Scientist: A tyrosine sits among helical aspartates at the site on our target, an XRE family transcriptional regulator from Eubacteriales.

The target sequence is: MKAKYIGERITELRLKMEVSEYQMSYDLGHNKNYIRAITSGRSLPSVTGLFDIIDYFGLTPSEFFDTDYWNDMSEDL

The starting antibody Fv is: VH: EVQLVQSGAEVKKPGESLKISCKGSGYSFSKYFLGWVRQMPGKGLEWMGFILANLGLTNYAPSFQGQVTISADKSISTAYLQWSSLKASDTAMYYCARIRKNIRLRALDSWGQGTLVTVSS VL: DIQMTQSPSSLSASVGDRVTITCRASQSISSRLAWYQQKPGKAPKLLIYAASSLQSGVPSRFSGSGSGTDFTLTISSLQPEDFATYYCQQSYSLPFTFGQGTKVEIK

How do they meet?

Colleague: Every structure and binding outcome here is a computed prediction, not a measurement. Numbering is sequential along each chain; antibody residues carry VH or VL, and unprefixed residues are the target's. That tyrosine, Y56, meets CDR-H3, as do D27 and D55. CDR-H2 covers L13, K16, M17 and the loop at G58.

Scientist: What happens with VH F33L in CDR-H1 plus VL Y92D in CDR-L3?

Colleague: This mutant is predicted to bind more weakly than the start. VH F33 rests against F57 and G58, while VL Y92 only grazes D55. Losing the VH ring may cost packing, but the mutant has no reliable pose, and the two edits cannot be separated.

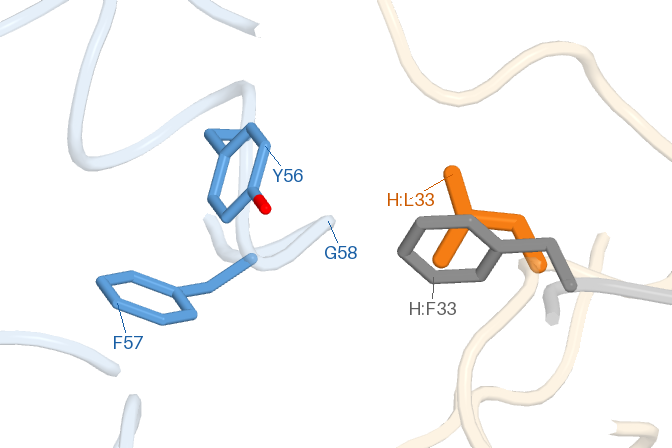
VH F33L near Y56, F57 and G58, with the old side chain gray, the new one orange and target residues blue. In every panel, a dashed line is a polar contact in that particular model; the text goes by what most predictions agree on, which may be fewer bonds.

Scientist: And VL L94W, in CDR-L3?

Colleague: It is predicted to bind more tightly, and becomes the current lead. The leucine makes no consistent target contact. Tryptophan hydrogen-bonds to the D55 backbone and lies against G58, probably because its larger ring, which carries an NH donor, spans a gap that leucine cannot.

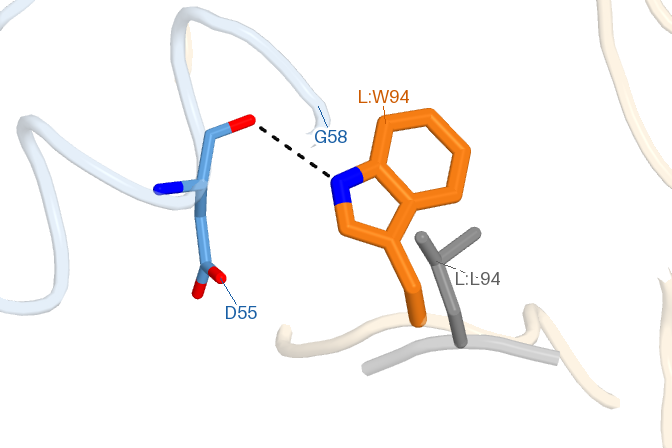
VL L94W with target D55 and G58.

Scientist: What about VH F33W?

Colleague: The prediction is that it binds more weakly than the current lead. No trustworthy pose shows what replaces the phenylalanine's packing on F57 and G58. Since neither the leucine nor the tryptophan mutant settles, this spot may need phenylalanine's particular shape.

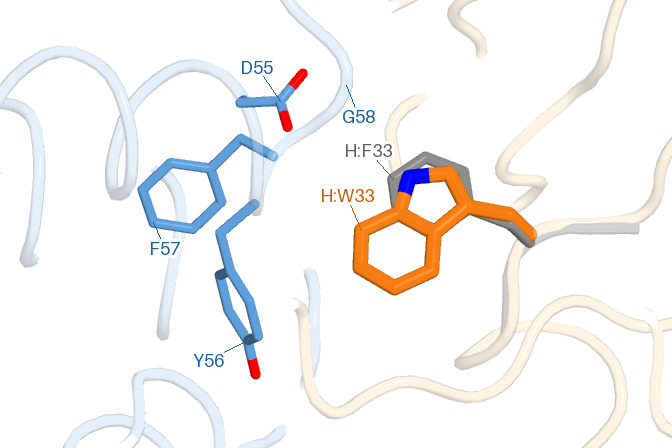
VH F33W with target D55, Y56, F57 and G58.

Scientist: How does VH N102H in CDR-H3 fare?

Colleague: Predicted binding is about the same, so asparagine stays. It touches D27 and hydrogen-bonds to the Y26 backbone; histidine packs against both and bonds to both backbones. Those gains may be offset elsewhere, as VH K31 loses its salt bridge to E18 and VH I103 leaves D55.

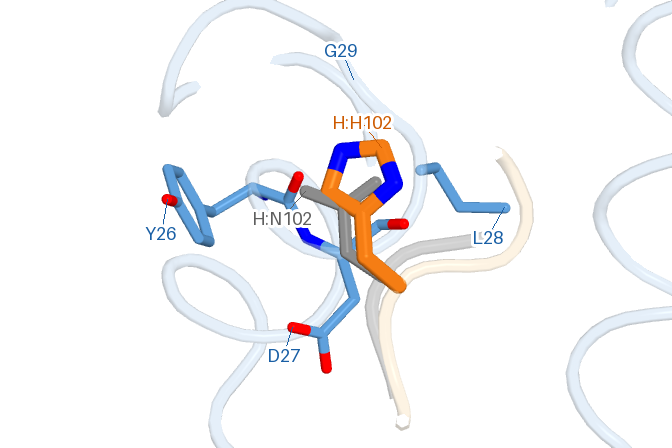
VH N102H with target Y26, D27, L28 and G29.

Scientist: And VH R106H, in the same loop?

Colleague: That mutant is predicted to bind far more weakly. Arginine hydrogen-bonds to the backbones of D55 and Y56, near a helix end where carbonyls tend to be available. Histidine probably lacks the reach and multiple donors for this, though its placement is too uncertain to tell.

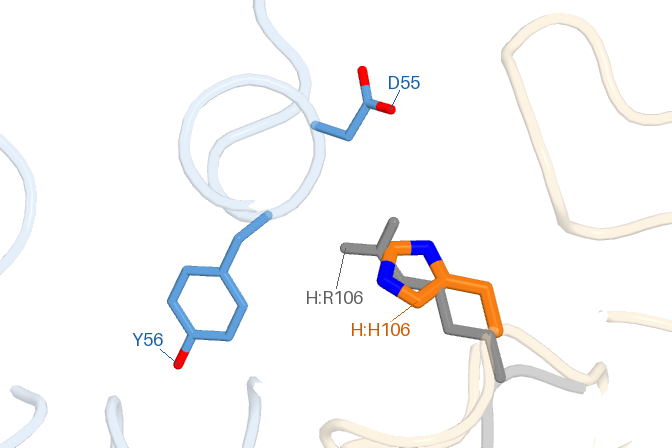
VH R106H laid onto the earlier design's pose, with target D55 and Y56.

Scientist: What does VH L55F do in CDR-H2?

Colleague: It is expected to bind more weakly. Leucine nestles among L13, K16, M17 and F57, whereas phenylalanine keeps only L13 and K16. VH N54 also loses its bond to the K16 backbone. A flat ring seems to fit this patch less well than a branched chain.

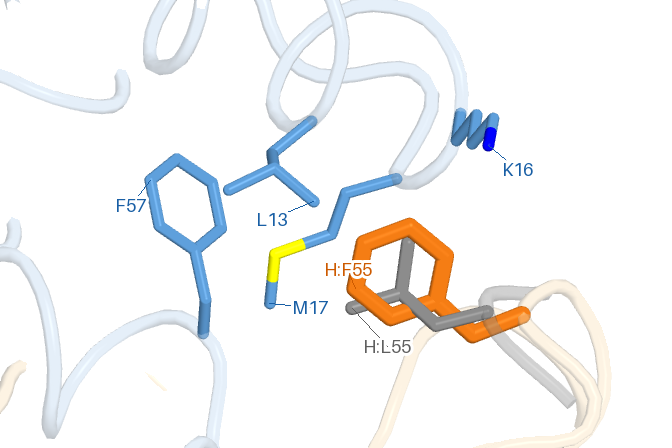
VH L55F with target L13, K16, M17 and F57.

Scientist: Suppose VH F33W and VH N102H come together?

Colleague: The combination is predicted to bind more weakly, with no dependable pose to compare with the old contacts at F57, G58, Y26 and D27. The single mutants point to the tryptophan as the likely cause, and the histidine does not rescue it.

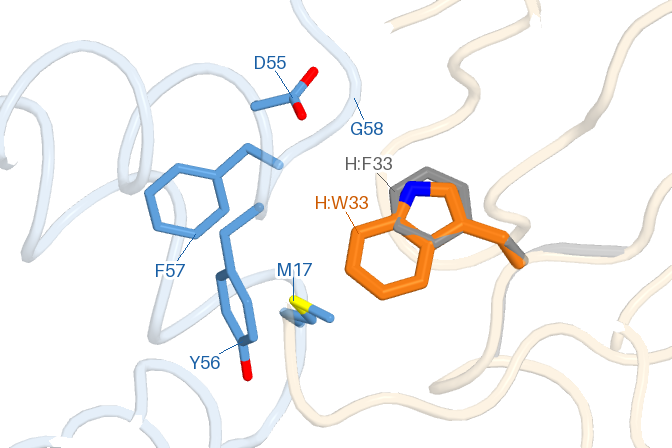
VH F33W with target M17, D55, Y56, F57 and G58.

Scientist: What about VH L57N in CDR-H2 with VH K101F in CDR-H3?

Colleague: This mutant is predicted to bind far more tightly, and both edits join VL L94W in the current lead. VH L57 simply leans on G58 and L59; asparagine keeps the L59 contact and hydrogen-bonds to the backbones of F57 and G58. VH K101 hardly reaches D27 and Y56, while phenylalanine settles against M17, V19, Y56 and F57.

Nearby, VH N102 gains a hydrogen bond to D27 and VH R104 one to the Y26 backbone, though VH I103 loses its backbone bond with D27 and its D52 contact. An amide beside exposed backbone and a ring on a hydrophobic patch both make chemical sense, but neither edit can take the credit alone.

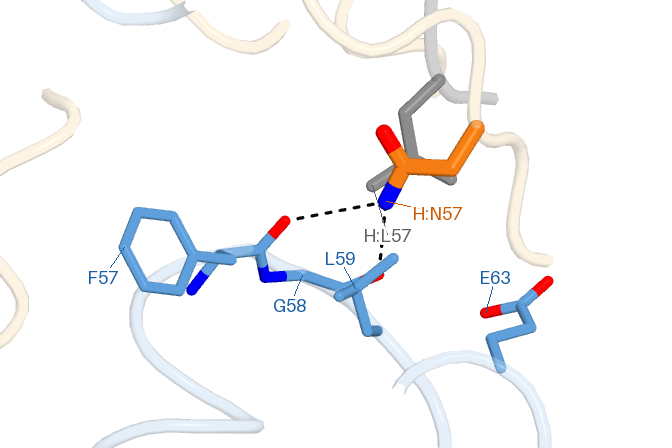
VH L57N with target F57, G58, L59 and E63.

Scientist: How does VH N102K compare with that lead?

Colleague: It is predicted to bind much more weakly. Lysine still touches D27 but loses the hydrogen bond, and forms no salt bridge there despite its charge. VH F101 also leaves F57. A compact polar group apparently suits this position better than a long charged one.

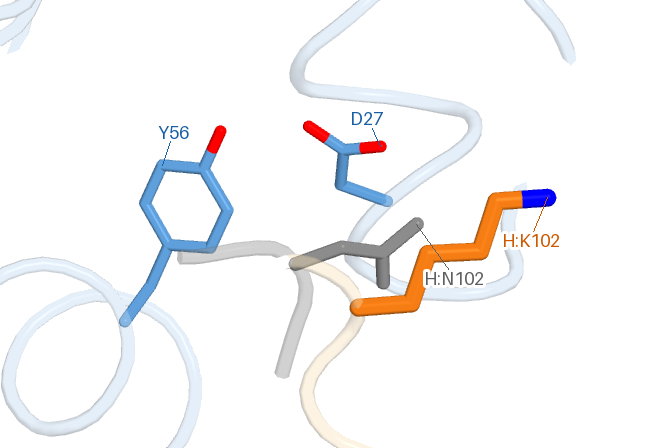
VH N102K with target D27 and Y56.

Scientist: And VH N54F, in CDR-H2?

Colleague: As modelled, it binds far more weakly. Asparagine bonds to the K16 backbone and touches M17. Phenylalanine lies against K16, M17 and E18, but its ring cannot donate that bond, and VH K31 and VH F101 lose packing on E18 and V19, respectively. The added surface seems poor compensation.

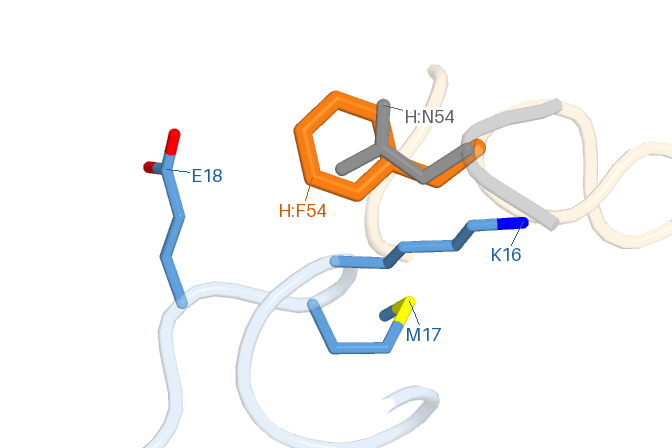
VH N54F with target K16, M17 and E18.

Scientist: What comes of VH N102L?

Colleague: The mutant is predicted to bind far more weakly. Leucine is close to asparagine in size and still touches D27, but without the hydrogen bond. VH F101 loses M17, Y56 and F57, which suggests that the polar link helps hold the neighboring ring in place.

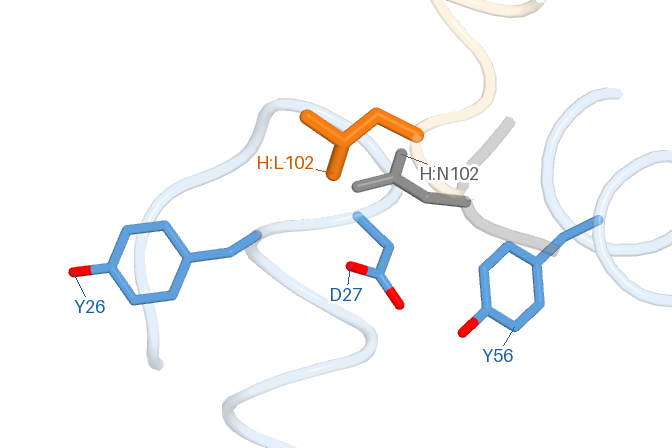
VH N102L with target Y26, D27 and Y56.

Scientist: And VH R106W?

Colleague: It too is predicted to bind much more weakly. Tryptophan rests on D55 and Y56 without arginine's bonds to their backbones. Farther away, VH K31 lets go of E18 and VH N54 loses its K16 bond. With the histidine result, this suggests that a ring cannot replace arginine's flexible reach and donors.

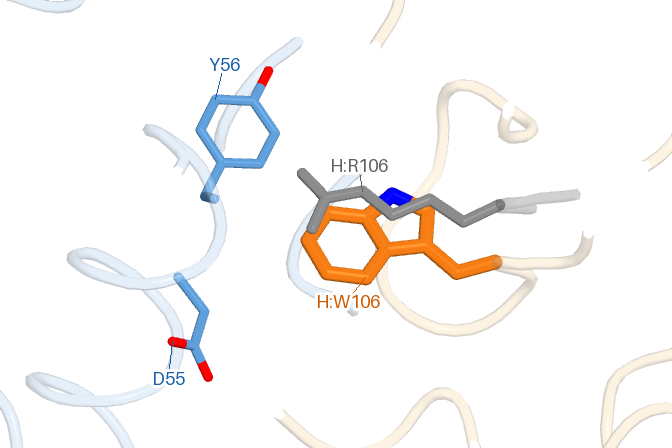
VH R106W with target D55 and Y56.

Scientist: What happens with VH L52R in CDR-H2 plus VH F101G?

Colleague: That mutant is expected to bind far more weakly. Arginine keeps the leucine's M17 contact and adds a bond to the Y56 backbone. Glycine gives up the ring's packing on M17, V19, Y56 and F57, only skimming D27 and Y56, and VH N102 and VH R104 lose hydrogen bonds. Uncovering the hydrophobic patch is a plausible cause, but the arginine may contribute.

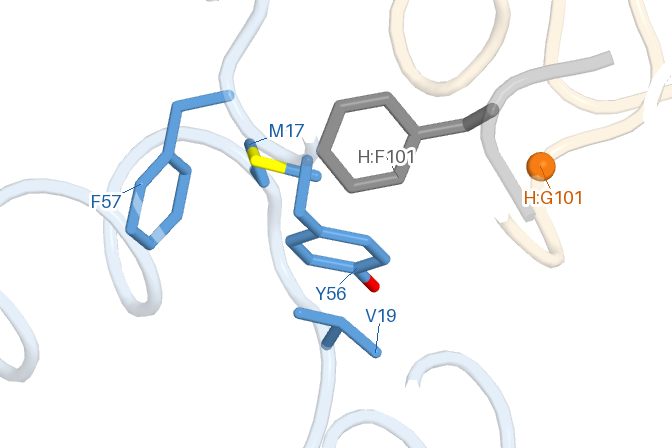
VH F101G with target M17, V19, Y56 and F57.

Scientist: How about VH S30A, in CDR-H1?

Colleague: Predicted binding is essentially unchanged, and the current lead keeps its serine. Either residue merely brushes M17, so the hydroxyl probably does little at this edge of the interface.

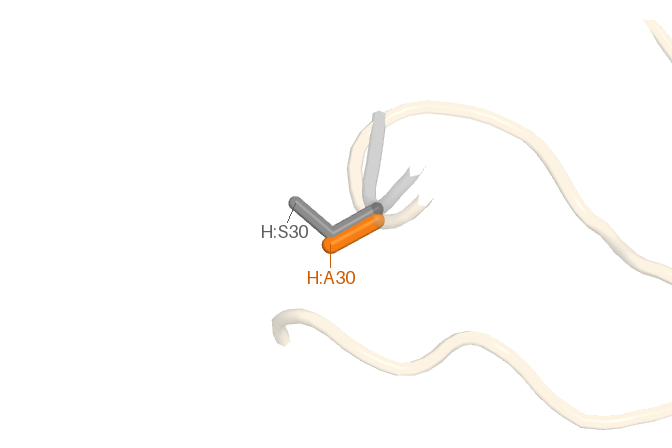
VH S30A, with no target residue close enough to be drawn.

Scientist: And VH I103R, in CDR-H3?

Colleague: It is predicted to bind far more weakly. Isoleucine fits against L28, D55 and Y56, while arginine scarcely meets D27. VH F101 loses M17 and F57, and VH N102 its bond to D27. Despite the surrounding aspartates, this position seems to need compact hydrophobic packing.

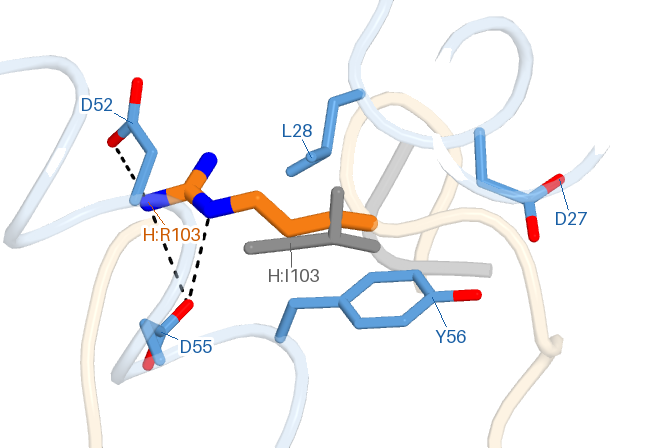
VH I103R with target D27, L28, D52, D55 and Y56.

Scientist: Which design comes out best overall?

Colleague: The one carrying VL L94W, VH L57N and VH K101F. It is predicted to bind far more tightly than the start, with a confidently modelled interface.

Its sequence is: VH: EVQLVQSGAEVKKPGESLKISCKGSGYSFSKYFLGWVRQMPGKGLEWMGFILANLGNTNYAPSFQGQVTISADKSISTAYLQWSSLKASDTAMYYCARIRFNIRLRALDSWGQGTLVTVSS VL: DIQMTQSPSSLSASVGDRVTITCRASQSISSRLAWYQQKPGKAPKLLIYAASSLQSGVPSRFSGSGSGTDFTLTISSLQPEDFATYYCQQSYSWPFTFGQGTKVEIK

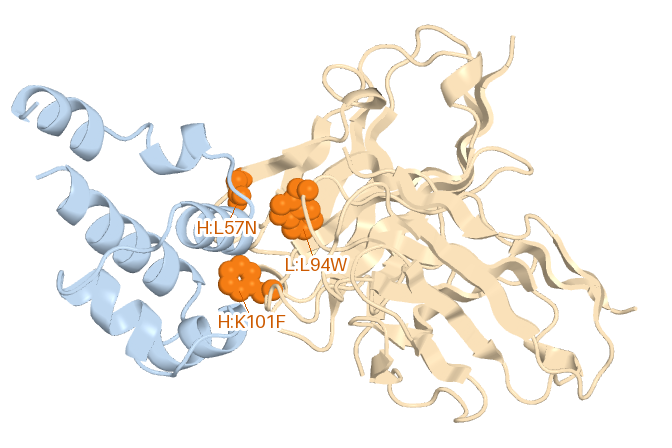
The whole final complex, with the target pale blue, the binder pale orange and side chains that differ from the start as orange spheres.

Scientist: So what does this target want from a binder?

Colleague: The predictions favor well-fitted hydrophobic packing: VH F101 on M17, V19, Y56 and F57, VH F33 on F57 and G58, and branched side chains at VH L55 and VH I103. Around these, they favor hydrogen bonds to the target's backbone from VH N54, VH N57, VH R106 and VL W94, plus a compact polar residue like VH N102 beside D27. The gain from VH N57 and VH F101 is seen only as a pair.

They disfavor rings in place of VH N54, VH L55 or VH R106, a larger ring at VH F33, and leucine at VH N102. Long positive side chains at VH N102 or VH I103 also fare poorly, even with acidic target residues close by.